# Fitting a minibinder to a Thermus excisionase-family protein

A tyrosine on a helix, offering both an aromatic ring and a hydroxyl group, marks the binding site on this target, a DNA-binding protein of the excisionase family from Thermus. All structures and binding effects described here are computed rather than measured, and may be mistaken.

Target sequence: MPLPDKPLFTVKEAAEYLGIPQAQVYQLCRSLVWPRLASVRLGRRIYIPRQAIERWLEEVANQNAQGANLGVRYGRSALER

Starting binder sequence: SVKEQIAALGPEVSAVLKRFIKAYGEGDPEALRLEDEVLDILVELVKLNSSFHRMFDRFMDLVQGEKSPASVAELERFAEDLERFIRRLLQ

Predicted starting complex, target first:
Amino acid sequence: MPLPDKPLFTVKEAAEYLGIPQAQVYQLCRSLVWPRLASVRLGRRIYIPRQAIERWLEEVANQNAQGANLGVRYGRSALER
Amino acid sequence: SVKEQIAALGPEVSAVLKRFIKAYGEGDPEALRLEDEVLDILVELVKLNSSFHRMFDRFMDLVQGEKSPASVAELERFAEDLERFIRRLLQ
Repeated sequence: MPLPDKPLFTVKEAAEYLGIPQAQVYQLCRSLVWPRLASVRLGRRIYIPRQAIERWLEEVANQNAQGANLGVRYGRSALER
Repeated sequence: SVKEQIAALGPEVSAVLKRFIKAYGEGDPEALRLEDEVLDILVELVKLNSSFHRMFDRFMDLVQGEKSPASVAELERFAEDLERFIRRLLQ
């Protein structure tokens, strides 16, 4: 499905598009580890640029195409030991 | 255990949330840092029990919306509801 035609998205809108919970979108924006979802803060509001969403999807897809399981888990993961 | 981890985070999130609500209502710029601290703890709680997704969404909606006396009152009620929710999970 195409992303709506606008340059900036809220955490809620990005979550709806990506099909993941808002908490996970927020965590990806805050993450210091790759793949990170780039964001901007305008006052107290968090926005995710369209390009950030598209690039994040490309990075995730590339990792899956290399045959490796994506190591991003929403609980304790084996990579965080 | 998961319950022990939730029990440890409960007092922490409650304390930070009280400081956030005070700063938020007063227009103190510290509110931005405290908001992120609350959100980070809520993410940890979501990882431990998925029922916290609704609490995360409610808090995010409140802080991303327009600030008003009503939003301060809603945040105060959110803090009370979150404390009650955690207590019920730990029973």

That tyrosine is the target's Tyr26. In the starting model, the binder's second and third helices lie against it and reach toward the target's Arg30, Arg41 and Arg44. Each trial mutates the reference, meaning the best design so far, and is judged against it. Mutations carry forward only when they produce a new reference.

## p.Leu39Ile and p.Lys47Gly

Problem: Would p.Leu39Ile with p.Lys47Gly tighten or loosen the grip on the target?

Solution: Loosen it greatly, the prediction says, so the starting design remains the reference. In binder helix 2, Leu39 rests against target Tyr26 and Lys47 against target Tyr74. The mutant cannot be placed reliably, leaving its contacts unknown. Isoleucine branches closer to the backbone and glycine tends to destabilize helices, so either mutation could be responsible.

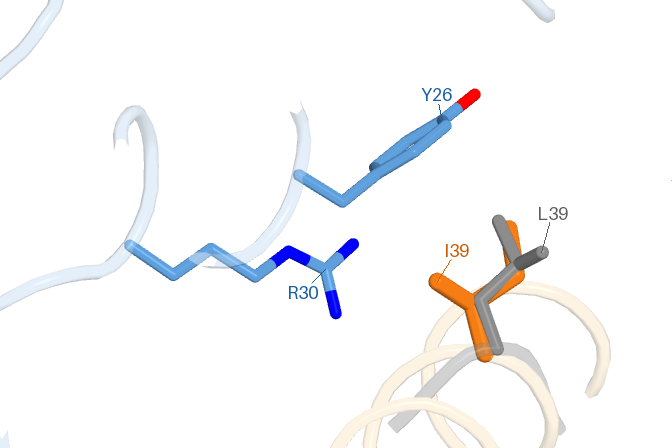
The p.Leu39Ile site beside target Tyr26 and Arg30, with the old side chain gray, the new one orange and target residues blue. Throughout, dashed lines are the polar contacts of just the one model drawn; the text goes by what most predictions agree on, which may be fewer bonds.

## p.Val46Thr

Problem: Is p.Val46Thr a gain-of-affinity mutation?

Solution: Yes, predicted affinity improves, and this design becomes the reference. Val46 in binder helix 2 sits against target Ala23, which threonine only grazes. A similarly sized side chain bearing a hydroxyl may suit a partly exposed position, though the lighter contact does not itself explain the gain.

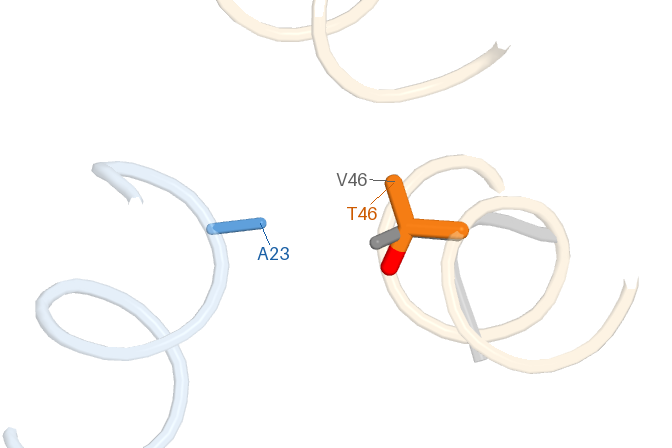
The p.Val46Thr site with target Ala23.

## p.Lys47Asn

Problem: If we introduce p.Lys47Asn, should we expect the binder to improve?

Solution: No, expect a decline. In this reference, Lys47 of helix 2 brushes target Gln27, whereas asparagine brushes target Tyr74. Elsewhere, binder His53 and Met60 lose their contacts with target Pro21 and Tyr26, respectively. Asparagine favors helices less than lysine does, as does glycine, so a less settled helix is a possible cause.

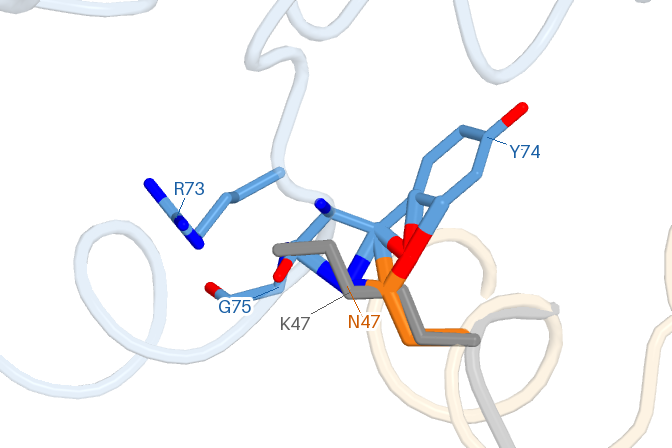
The p.Lys47Asn site with target Arg73, Tyr74 and Gly75, the old binder overlaid on the new pose.

## p.Val43Trp and p.Asp61Tyr

Problem: Is p.Val43Trp with p.Asp61Tyr deleterious to binding of the target?

Solution: Yes, the pair is predicted to be deleterious. Val43 in binder helix 2 nestles against target Tyr26 and Gln27; the bulkier tryptophan meets Ala23, Gln24 and Gln27 but leaves Tyr26. In helix 3, Asp61 lightly touches target Lys12 and Gln22, while tyrosine finds no lasting partner. Excess bulk or the loss of a negative charge near lysine could be the cost, and this trial cannot separate them.

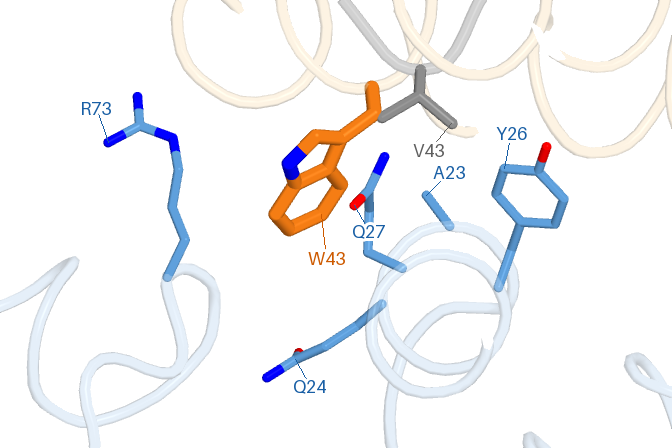
The p.Val43Trp site with target Ala23, Gln24, Tyr26, Gln27 and Arg73.

## p.Val13Ile

Problem: Would p.Val13Ile tighten or loosen the grip on the target?

Solution: Tighten it, by prediction, and the mutation joins the reference. Neither side chain at this helix 1 position keeps contact with the target. The only new proximity, binder Glu66 near target Glu13, pairs like charges and does not explain a gain. Isoleucine's extra carbon might instead improve packing within the binder.

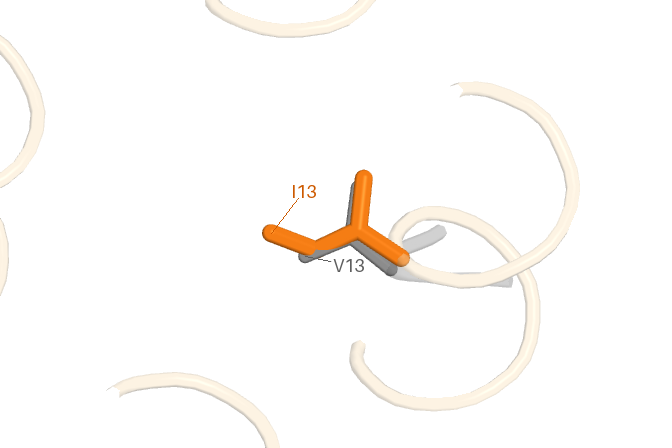
The p.Val13Ile site, with no target residue near enough to show.

## p.Leu32Ile and p.Glu35Gln

Problem: Do p.Leu32Ile and p.Glu35Gln together bring a gain of affinity?

Solution: Yes, computed affinity improves, and both helix 2 mutations enter the reference. Leu32 lies against target Arg44, and isoleucine also covers the neighboring Gly43. Glu35 forms a salt bridge with Arg44; glutamine gives that up, instead lying along the arginine and hydrogen bonding to its side chain and backbone. An amide can donate as well as accept hydrogen bonds, which may suit this target loop, but neither mutation can be credited alone.

Elsewhere, binder Asp40 gains a hydrogen bond to target Tyr26, binder Asp61 forms a salt bridge with target Lys12, and binder Met60 shifts from target Tyr26 to Val11.

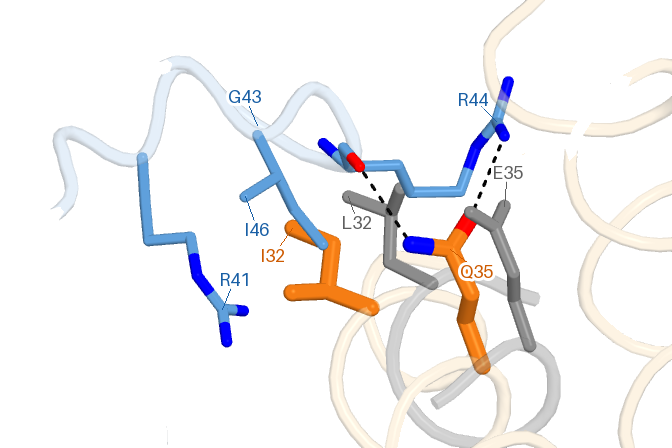
The p.Leu32Ile and p.Glu35Gln sites with target Arg41, Gly43, Arg44 and Ile46.

## p.Leu39Val

Problem: If we introduce p.Leu39Val, should we expect the binder to improve?

Solution: No, expect a steep decline. Both leucine and valine reach target Tyr26 from helix 2, so merely touching the tyrosine is not enough. Valine is shorter and, like the isoleucine tried earlier, branches at its beta carbon. Leucine's shape plausibly fits the ring better while also supporting the helix.

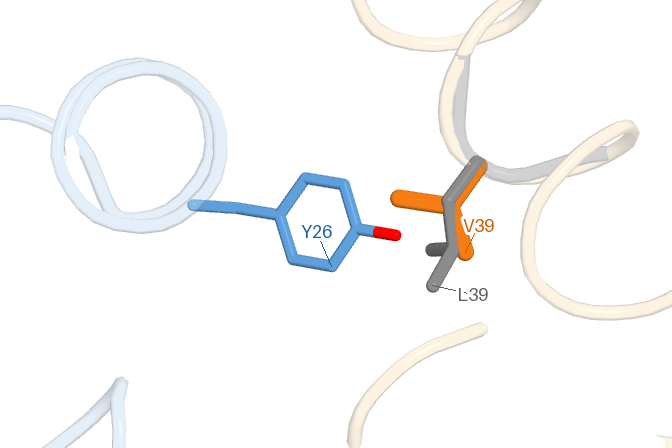
The p.Leu39Val site with target Tyr26, the old binder overlaid on the new pose.

## p.His53Asn

Problem: Is p.His53Asn deleterious to binding of the target?

Solution: No, it is predicted to be neutral, and the reference stands. His53 in binder helix 3 leans on target Pro21, while the smaller asparagine just skims Pro21 and Ala23. The contact between the rings apparently contributes little.

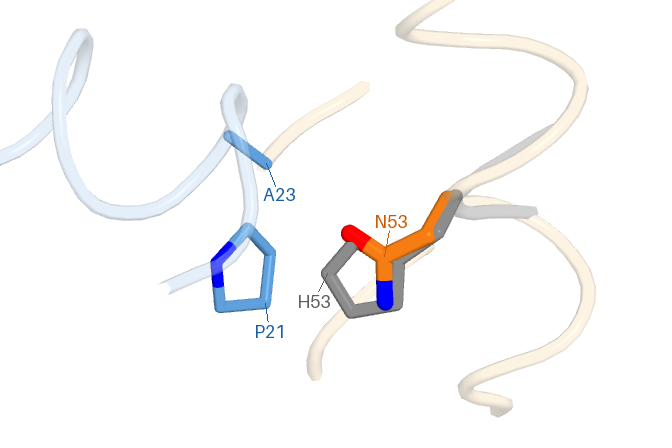
The p.His53Asn site with target Pro21 and Ala23.

## p.Glu76Arg

Problem: Would p.Glu76Arg tighten or loosen the grip on the target?

Solution: Neither, according to the prediction. This charge reversal lies in helix 4, where neither residue engages the target. Binder Met60 regains contact with target Tyr26, without evident benefit.

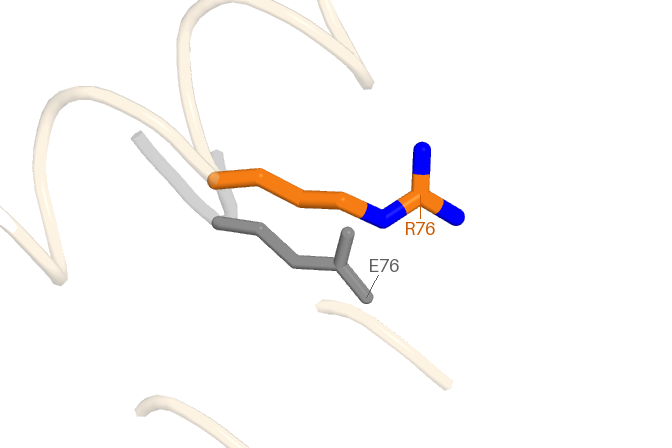
The p.Glu76Arg site, with no target residue close enough to draw.

## p.Ser14Ala

Problem: Is p.Ser14Ala a gain-of-affinity mutation?

Solution: No, modelled affinity is essentially unchanged. This helix 1 position has no lasting target contact before or after. Alanine generally favors helices more than serine does, but any such advantage does not show here.

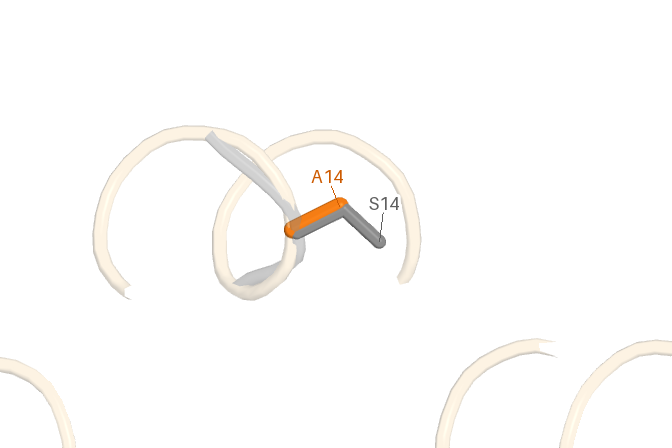
The p.Ser14Ala site, with no target residue in range.

## p.His53Asn and p.Lys67Arg

Problem: If we introduce p.His53Asn with p.Lys67Arg, should we expect the binder to improve?

Solution: No, expect no meaningful change. Asparagine again trades histidine's contact with target Pro21 for a light touch on Pro21 and Ala23. In the loop after helix 3, Lys67 has no stable target partner, and arginine only grazes target Arg44. The salt bridge from binder Asp61 to target Lys12 disappears, suggesting that it is dispensable.

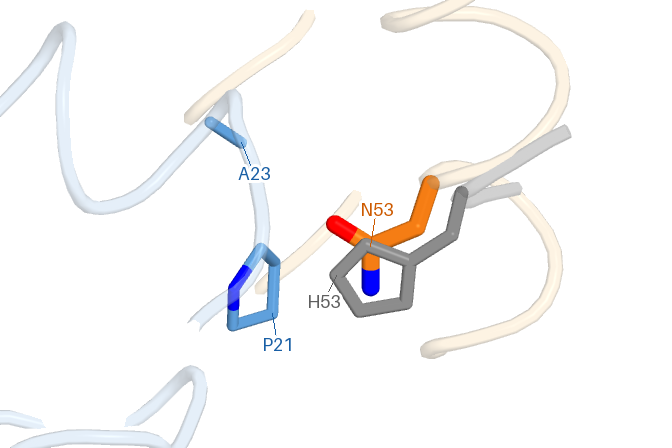
The p.His53Asn site beside target Pro21 and Ala23.

## p.Lys18Glu

Problem: Is p.Lys18Glu deleterious to binding of the target?

Solution: No, the computed effect is neutral. Added negative charge might seem attractive against an arginine-rich site, but neither lysine nor glutamate engages the target from this spot in helix 1.

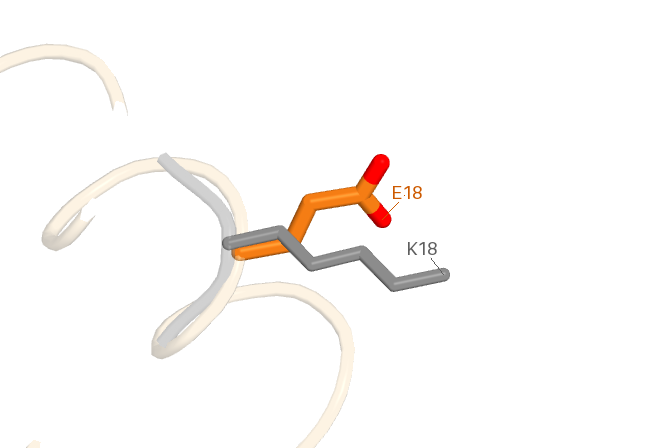
The p.Lys18Glu site, with no target residue near enough to show.

## p.Val63Ala

Problem: Would p.Val63Ala tighten or loosen the grip on the target?

Solution: Neither is expected. Val63 in binder helix 3 hydrogen bonds to target Arg44 through its own backbone, and alanine preserves that bond, which probably explains the tolerance. Binder Glu66 also settles against target Thr10, with no net gain.

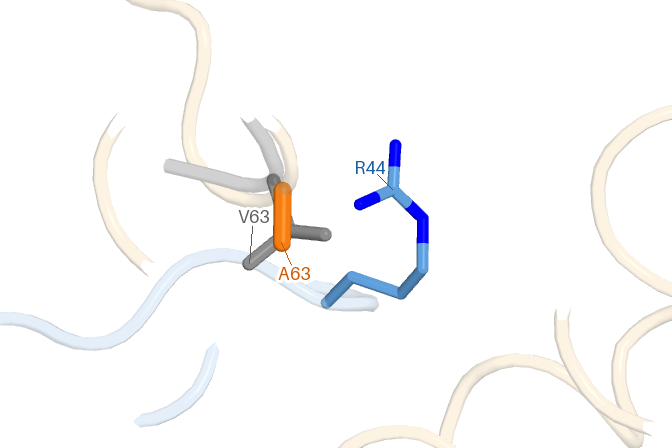
The p.Val63Ala site with target Arg44.

## p.Glu44Ala

Problem: Is p.Glu44Ala a gain-of-affinity mutation?

Solution: No, predicted affinity stays about level. The binder's Glu44, in helix 2, holds no persistent target contact, and neither does alanine. Binder Gln64 stops resting against target Arg45, seemingly at little cost.

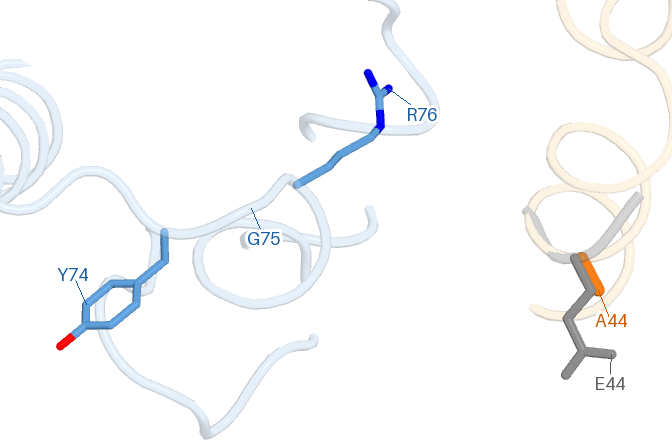
The p.Glu44Ala site with target Tyr74, Gly75 and Arg76.

## p.Phe56Tyr and p.Asp57Ser

Problem: If we introduce p.Phe56Tyr with p.Asp57Ser, should we expect the binder to improve?

Solution: No, expect a severe decline. In binder helix 3, Phe56 fits against target Gln22, Ala23 and Tyr26, while Asp57 touches and hydrogen bonds to Gln22. The mutant yields no trustworthy bound arrangement. Tyrosine may force a hydroxyl into a snug space, and serine may be too short to reach Gln22, but their separate effects are unknown.

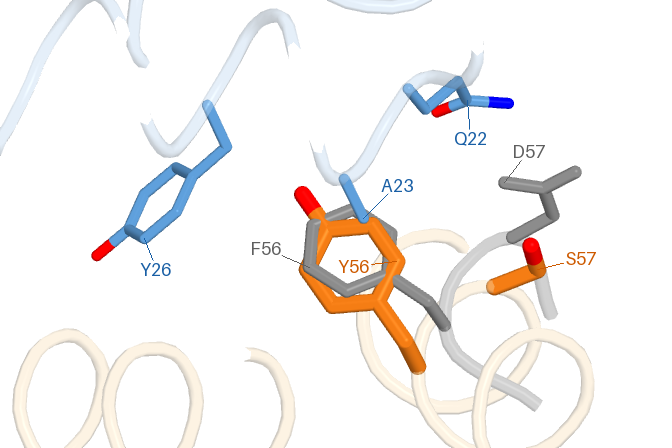
The p.Phe56Tyr and p.Asp57Ser sites with target Gln22, Ala23 and Tyr26.

## p.Glu44Gln

Problem: Is p.Glu44Gln deleterious to binding of the target?

Solution: No, it is modelled as neutral. Glutamine keeps glutamate's size without its charge, and neither makes a lasting target contact. Together with the alanine result, this suggests a permissive position in helix 2.

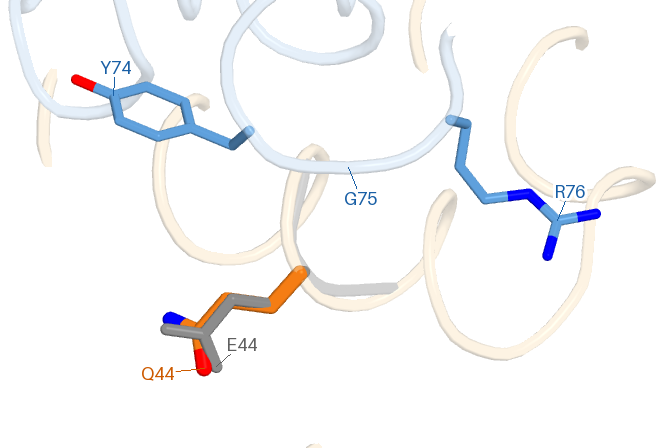
The p.Glu44Gln site with target Tyr74, Gly75 and Arg76.

## p.Asp57Asn

Problem: Would p.Asp57Asn tighten or loosen the grip on the target?

Solution: Likely neither, going by the prediction. Asparagine still lies against target Gln22 but loses aspartate's hydrogen bond, so neither that bond nor the charge seems essential. This shifts suspicion for the earlier paired decline toward p.Phe56Tyr, although serine alone remains untested.

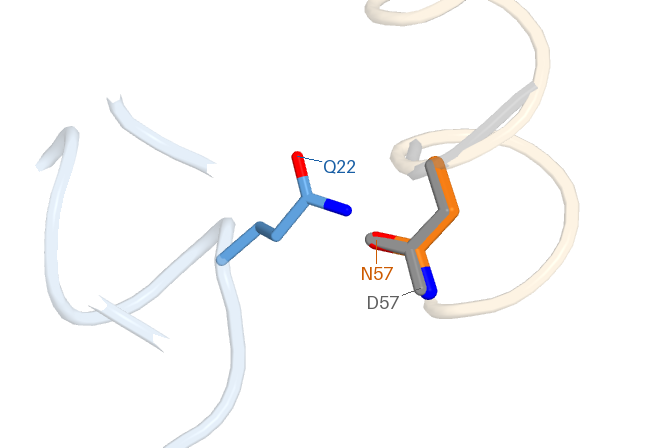
The p.Asp57Asn site with target Gln22.

## p.Leu9Gly

Problem: Is p.Leu9Gly a gain-of-affinity mutation?

Solution: No, computed affinity is about the same. Neither residue engages the target from helix 1. Binder Met60 recovers contact with target Tyr26, while binder Gln64 ceases to lean on target Arg45. Glycine could weaken the fold, but no penalty appears in this comparison.

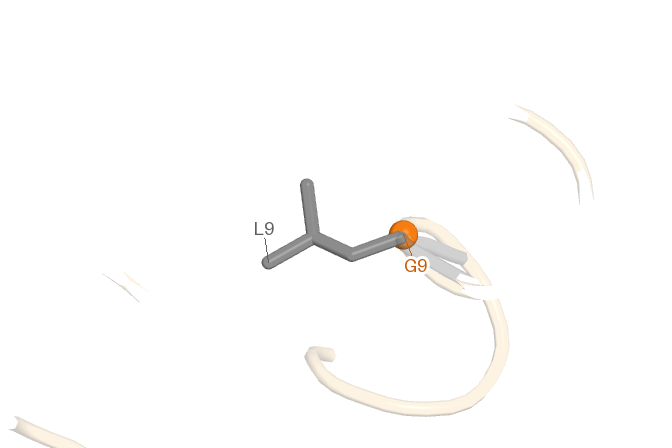
The p.Leu9Gly site, the old binder overlaid on the new pose, with no target residue in range.

## The resulting design and what the target wants

The best design carries p.Val13Ile, p.Leu32Ile, p.Glu35Gln and p.Val46Thr. It is predicted to be far better than the start, and its interface is modelled with confidence.

Final binder sequence: SVKEQIAALGPEISAVLKRFIKAYGEGDPEAIRLQDEVLDILVELTKLNSSFHRMFDRFMDLVQGEKSPASVAELERFAEDLERFIRRLLQ

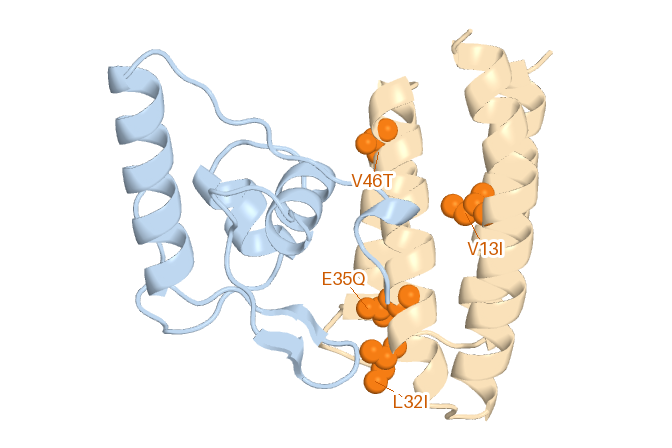
The whole final complex, with the target pale blue, the binder pale orange and side chains that differ from the start as orange spheres.

The predictions favor a closely fitted nonpolar surface around target Tyr26, made by binder Leu39, Val43 and Phe56. The evidence is firmest for leucine at 39, since the other positions change only in pairs. Beside them, binder Asp36 and Asp40 hydrogen bond to the tyrosine and pair with target Arg30, and Asp36 also pairs with Arg41. These acids look well matched, though no trial tests them.

At the target's Gly43 and Arg44 loop, the predictions favor nonpolar Ile32 together with the amide of Gln35, with binder Tyr24 also resting on Arg44. Binder residues 63 to 65 hold target Arg44 through Ile46 largely by backbone hydrogen bonds. Isoleucine at binder position 13 and threonine at 46 are preferred to valine despite little or no target contact, while positions 44, 53 and 63 accept the replacements tried and 57 accepts asparagine.

The predictions argue against beta-branched side chains at binder position 39, poor helix formers at 47, bulky aromatics at 43 and 61 together, and tyrosine at 56 combined with serine at 57.